# Editing a minibinder against a TlpA family disulfide reductase

The target is a TlpA family protein disulfide reductase from Acidobacteriota.

Target sequence: MFALIAIYFIGSCGISNGPSTLNPSSREQDGVEQGERERGTQIGQMAPDFELEKVGGGKVSLSDLRGKPAVLVFWTAWCPSCKEEAKHVNKLATEFEPKGVNIVGINIGEGDARISQGIKEFGIRYTVLKDKDTSVARRYKVIGTPTVVFLDRRGIVRYFGNELPKNYAEILDEALKN

Starting binder: GPRRVYPIYIFAIIAISEEEALRRAKRIAKRKGILEKDYDISIKRIEAGDLIWYMVYFREKKKQ

Structure prediction before any mutation:
Amino acid sequence: MFALIAIYFIGSCGISNGPSTLNPSSREQDGVEQGERERGTQIGQMAPDFELEKVGGGKVSLSDLRGKPAVLVFWTAWCPSCKEEAKHVNKLATEFEPKGVNIVGINIGEGDARISQGIKEFGIRYTVLKDKDTSVARRYKVIGTPTVVFLDRRGIVRYFGNELPKNYAEILDEALKN
Amino acid sequence: GPRRVYPIYIFAIIAISEEEALRRAKRIAKRKGILEKDYDISIKRIEAGDLIWYMVYFREKKKQ
Repeated sequence: MFALIAIYFIGSCGISNGPSTLNPSSREQDGVEQGERERGTQIGQMAPDFELEKVGGGKVSLSDLRGKPAVLVFWTAWCPSCKEEAKHVNKLATEFEPKGVNIVGINIGEGDARISQGIKEFGIRYTVLKDKDTSVARRYKVIGTPTVVFLDRRGIVRYFGNELPKNYAEILDEALKN
Repeated sequence: GPRRVYPIYIFAIIAISEEEALRRAKRIAKRKGILEKDYDISIKRIEAGDLIWYMVYFREKKKQ
């Protein structure tokens, strides 16, 4: 009789048995290799991908922004809160673009004339991309504007909210170190 | 704007219904520390581009 050896149960319980197989659960939790993790907009996730036309010509992708922290600002030209937020983003861009932070506005679903009018009216001084079919806003789960996203050098989300965070300088200074 | 009138907050929300827009706006407001009980809320539907948007206005209640 090895009830004591059921002690071996001790070691076993986790081991052989259920777990290895087992690990449907752990596979679910850790699930995927790096490139296979679900992208998203929660803190710590790799941001959803994009490639968008830039106002003034050319295209910009998420991979073009990697290597530097990035601030993404989703906006529309008719959004009154976006006009106010653009003033704060301009100030941030003046301070942090020279330090190596990409600042990028993403206009949701508007045409070129309306975007141009909004840039002029809001005084936007940073890069603006055109999400003409709104697909990038949907992937980022934008439910209203403005929406502000901070990414670190690897494109991982460090902030997601509806205004610049009060501690944005601390967040960006930290992102520049790493 | 928000600059001199005081606490009128305006949210531009993408939603398929007024009810969804109100829920989303209230969630955003709560994260910003805007307490629903202190505000009168009104809403206006806007079609812009291929989307339906709602402007949700939070106006501070007048004190007695």

All structures and binding outcomes here are computed predictions, not laboratory measurements.

## 1. I14M

The starting binder has no reliable placement on the target, so its contacts are unknown. What does I14M, a more flexible side chain in its first strand, do?

Result: The variant ranks worse and is dropped. Its placement is also uncertain, so contacts cannot explain why.

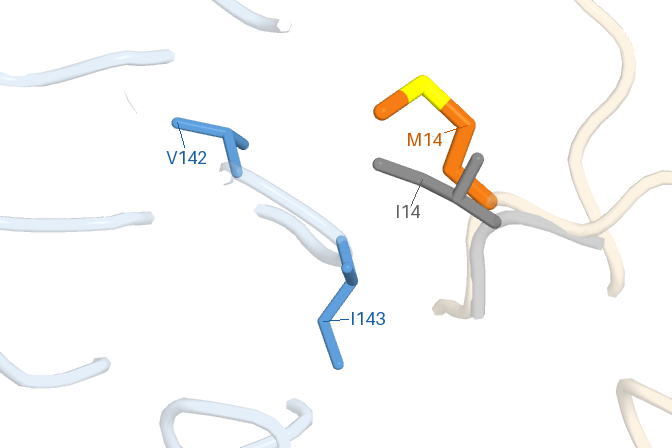
I14M near target V142 and I143, with the old binder laid onto the new pose (old side chain gray, new orange, target residues blue). Each close-up shows one of several predicted models, with close polar atoms joined by dashes; the discussion ignores those that don't recur across predictions.

## 2. R27N

What happens when R27N removes a positive charge from the binder's first helix?

Result: The ranking is about the same, and no dependable pose emerges. The starting binder remains the working design.

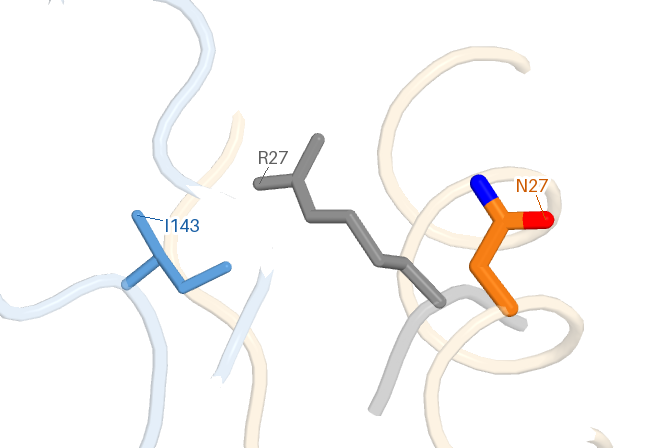
R27N with target I143.

## 3. I28M+M55F

How does the binder fare with I28M+M55F, which puts methionine in the first helix and an aromatic ring in the third strand?

Result: It is a poorer predicted binder, still with no trustworthy interface to interpret. Neither edit is kept.

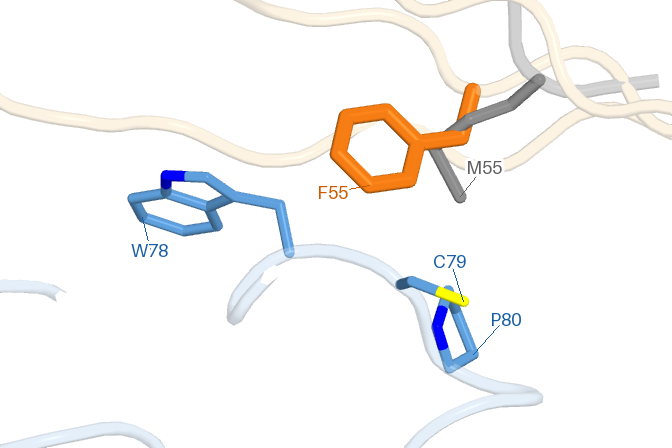
M55F with target W78, C79 and P80.

## 4. A12T

What does A12T do by placing a branched, hydroxyl-bearing side chain in the first strand?

Result: This variant ranks better and becomes the working design. A defined pose appears, in which binder T12 rests against target W78 and forms a backbone-to-backbone hydrogen bond with target T145. Threonine favors strand conformations, so it may steady the backbone for this pairing while offering more packing surface than alanine.

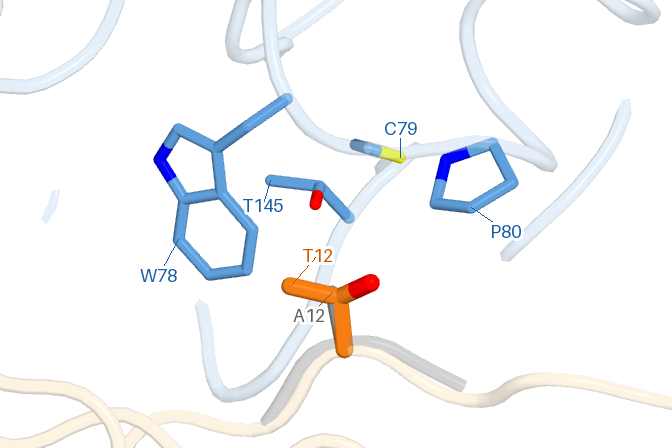
A12T with target W78, C79, P80 and T145.

## 5. I10R+I28V

In the first strand, binder I10 touches target P80 and hydrogen-bonds through its backbone to target S81. In the helix, binder I28 meets target I143 and N162. What follows from I10R+I28V?

Result: Predicted binding is essentially unchanged, and the pair is set aside. Both new residues keep their packing partners. The bond to target S81 disappears while binder T12 gains hydrogen bonds to target T145, changes that may offset each other.

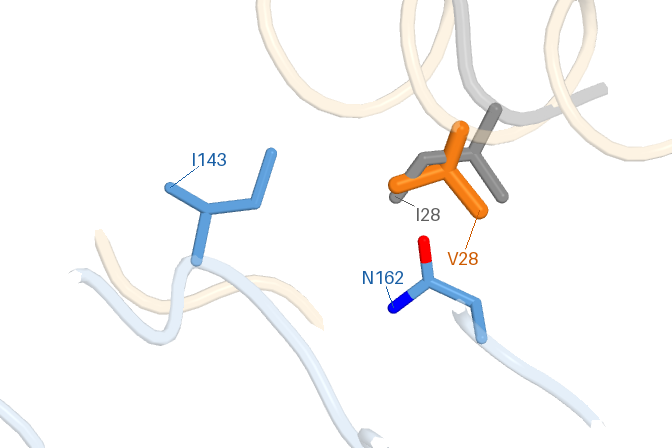
I28V with target I143 and N162.

## 6. D50P

Binder D50, in a loop, only grazes target R138. How does D50P, trading its charge for a rigid ring, affect the complex?

Result: The edit is predicted to stabilize the complex and joins the working design. Binder P50 lies against target T134, and the side chain of binder T12 gains hydrogen bonds to target T145. Proline restricts the backbone and may hold the loop in a shape that suits this surface.

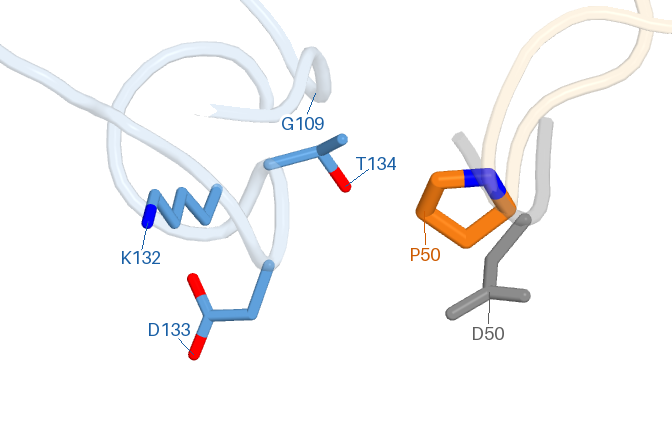
D50P with target G109, K132, D133 and T134.

## 7. R31K+M55L

Binder R31 brushes target N162 from the helix, while binder M55 in the third strand contacts target W78 and P80. What comes of R31K+M55L?

Result: The pair is expected to enhance affinity, and both edits carry forward. Binder K31 makes no lasting contact, and L55 keeps methionine's partners. The less flexible leucine may fit those rings well, though neither edit is tested alone. The side-chain hydrogen bonds of binder T12 vanish, suggesting they are dispensable.

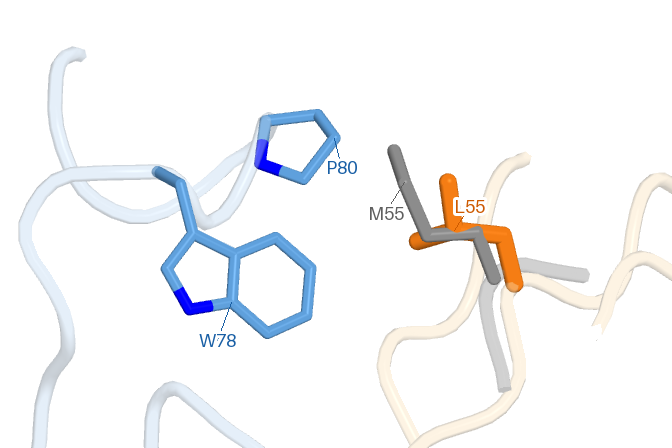
M55L with target W78 and P80.

## 8. K32Y+L51R

Binder K32, in the helix, forms a salt bridge with target E163, and binder L51, in the third strand, sits against target T134. What is the effect of K32Y+L51R?

Result: These edits are expected to hurt and are discarded. The pose moves. Binder Y32 contacts target N162 and E163 and hydrogen-bonds to the N162 backbone, but the salt bridge is gone. Binder R51 adds a hydrogen bond to target T134, yet sits near the likewise positive target R138. Either electrostatic change could outweigh the new bonds.

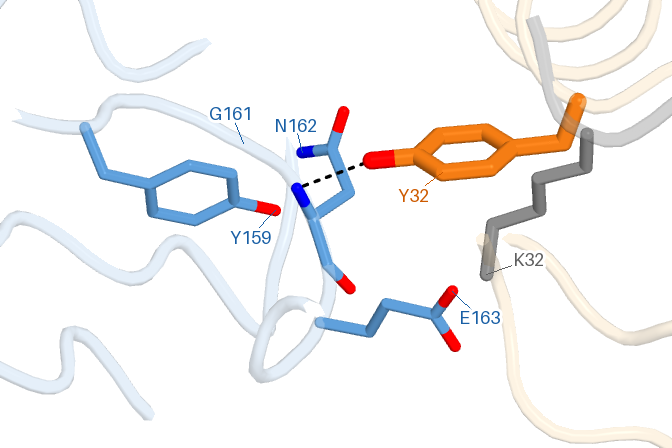
K32Y with target Y159, G161, N162 and E163.

## 9. I13L+R24P

Binder I13, in the first strand, lightly touches target I143 and G144, while binder R24 leans on I143 from the helix. How does I13L+R24P compare?

Result: It ranks worse, so the working design stands. Both positions keep their partners, leaving no explanation in the contacts. Proline lacks the backbone NH that a helix uses and may strain it, although I13L could also contribute.

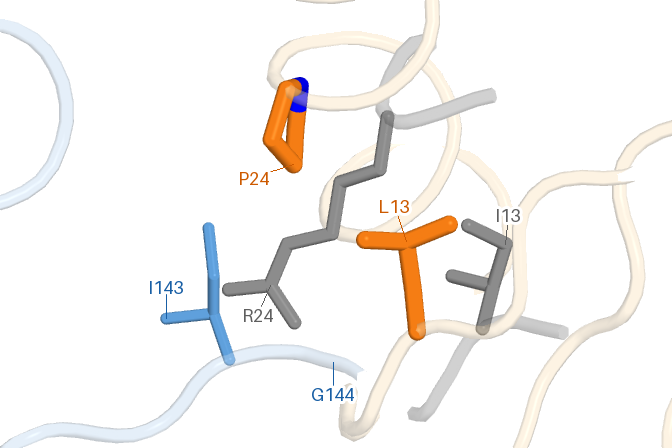
I13L+R24P with target I143 and G144.

## 10. I16D+E20L

Neither binder I16, in a loop, nor E20, in the helix, has a consistent partner on the target. What does I16D+E20L do?

Result: The variant is a better predicted binder and becomes the working design. Neither new residue touches the target steadily, so contacts do not explain the gain. Aspartate often suits loops and leucine suits helices, so the binder's own fold may benefit.

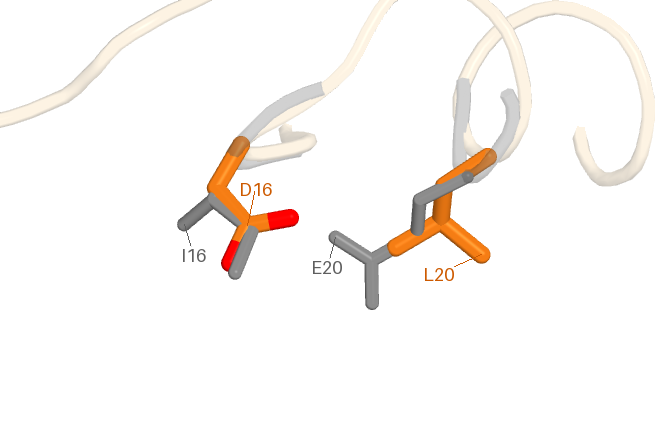
I16D+E20L, with no target residue close enough to draw.

## 11. R24M

Binder R24 lies against the hydrophobic target I143. What happens when R24M makes this helix position nonpolar?

Result: The edit is expected to reduce affinity sharply and is not kept. Binder M24 still meets target I143, but the binder repositions, with its T12 losing target C79 and its I28 losing target N162. Arginine's length or charge may help orient the helix.

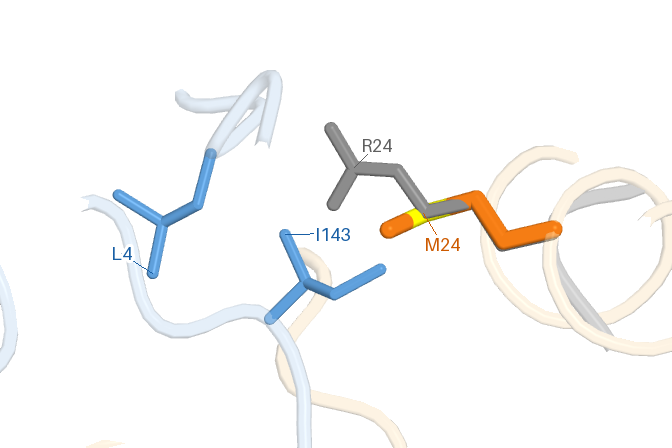
R24M with target L4 and I143, the old binder laid onto the new pose.

## 12. R3F+L51D

Binder R3 occupies a loop with no regular target contact, and binder L51 touches target T134. Where does R3F+L51D rank?

Result: It ranks far worse and is dropped. Binder F3 finds no steady partner, D51 adds a hydrogen bond to target T134, and binder P50 now reaches target G109. These gains do not explain the decline. Partly burying aspartate may be costly, or R3F may be responsible.

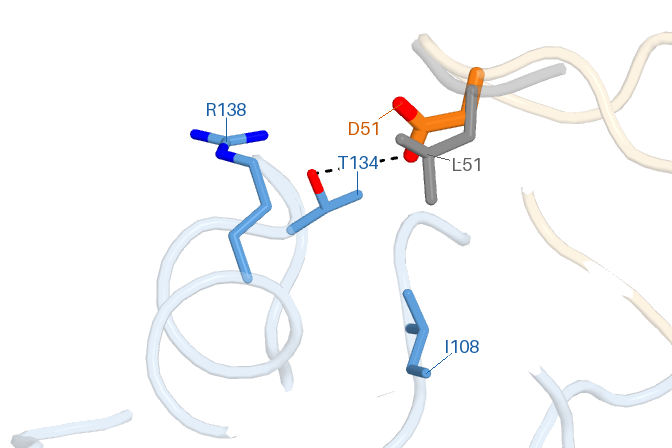
L51D with target I108, T134 and R138.

## 13. I28F+L51R

Binder I28 now rests on target N162, with binder L51 still on target T134. What does I28F+L51R do by enlarging both?

Result: This is a much poorer predicted binder, and the working design is retained. Both packing partners remain, but the pose changes and binder R51 again approaches target R138. Repulsion could explain both variants containing L51R, and the bulky ring may add a penalty here.

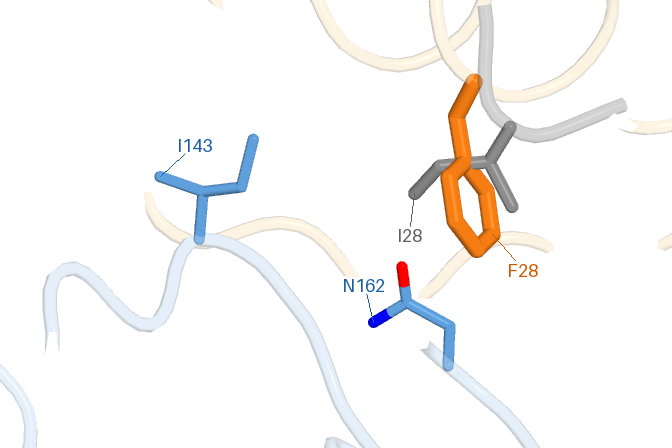
I28F with target I143 and N162.

## 14. F11P

Binder F11, in the first strand, makes no persistent target contact. How does the complex respond to F11P?

Result: F11P is predicted to destabilize the complex greatly and is rejected. Binder P11 reaches target N162, but binder I28 loses that partner and binder T12 loses target C79. Proline probably distorts the strand right beside its backbone pairing with the target.

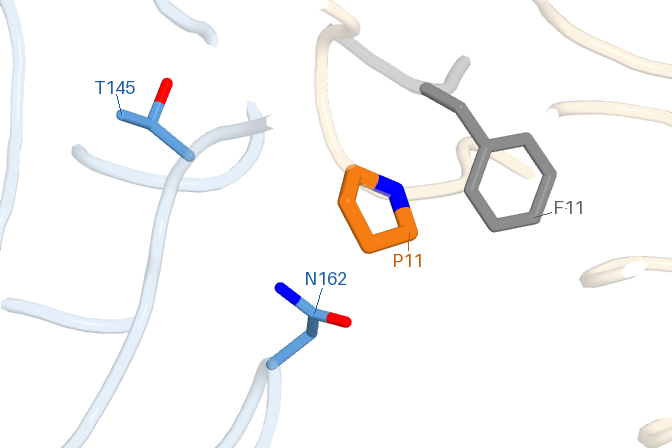
F11P with target T145 and N162.

## 15. T12I+K32L

Binder T12 contacts target W78 and C79 and pairs with the backbone of target T145, while binder K32 bridges to target E163. What if T12I+K32L makes both hydrophobic?

Result: The pair is expected to hurt badly and is left out. Binder I12 preserves threonine's contacts, but L32 merely skims target E163. The pose alters, and binder L55 loses target P80. The missing salt bridge is a plausible cause, though T12I may share the blame.

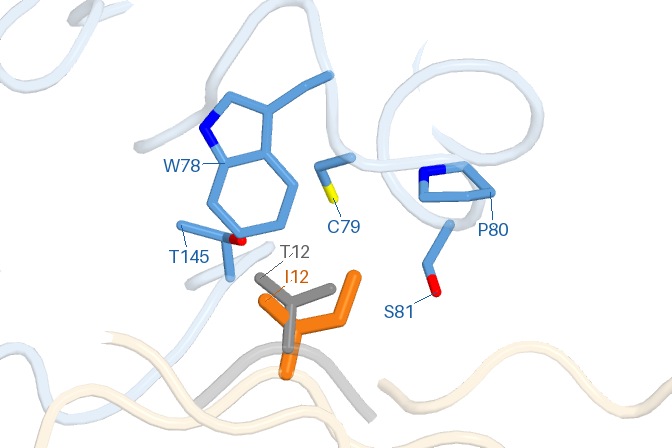
T12I with target W78, C79, P80, S81 and T145.

## What this target wants from a binder

The best design carries A12T+I16D+E20L+R31K+D50P+M55L. It ranks far better than the start and has a confidently predicted interface.

Final binder: GPRRVYPIYIFTIIADSEELALRRAKRIAKKKGILEKDYDISIKRIEAGPLIWYLVYFREKKKQ

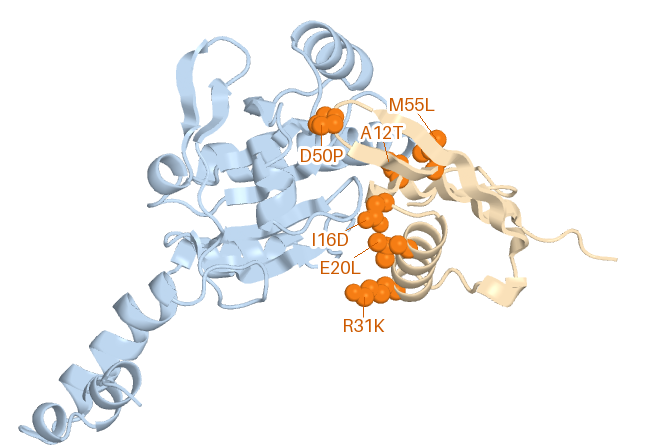
The final complex, with the target pale blue, the binder pale orange and side chains that differ from the start as orange spheres.

The predictions favor a binder strand whose T12 and I14 pair with the backbone of target T145 and I143, respectively, with binder I10 meeting target P80 and S81. Position 12 does better with branched threonine than with alanine.

They also favor nonpolar cover for target W78, supplied by binder I46, A48, L55 and the aromatic W53, which also reaches target T76, I108 and T145. Target T134 is met by a rigid proline at binder position 50 and an uncharged leucine at 51. From the binder's helix, the preferred residues are a long arginine at 24 against target I143, a modest aliphatic side chain at 28 against target N162, and a positive lysine at 32 opposite target E163.

The predictions argue against proline at binder position 11 and methionine at 24. Less certainly, because the edits come in pairs, they disfavor proline at 24, a longer or bulkier side chain at 28, either charge at 51, and losing the positive charge at 32.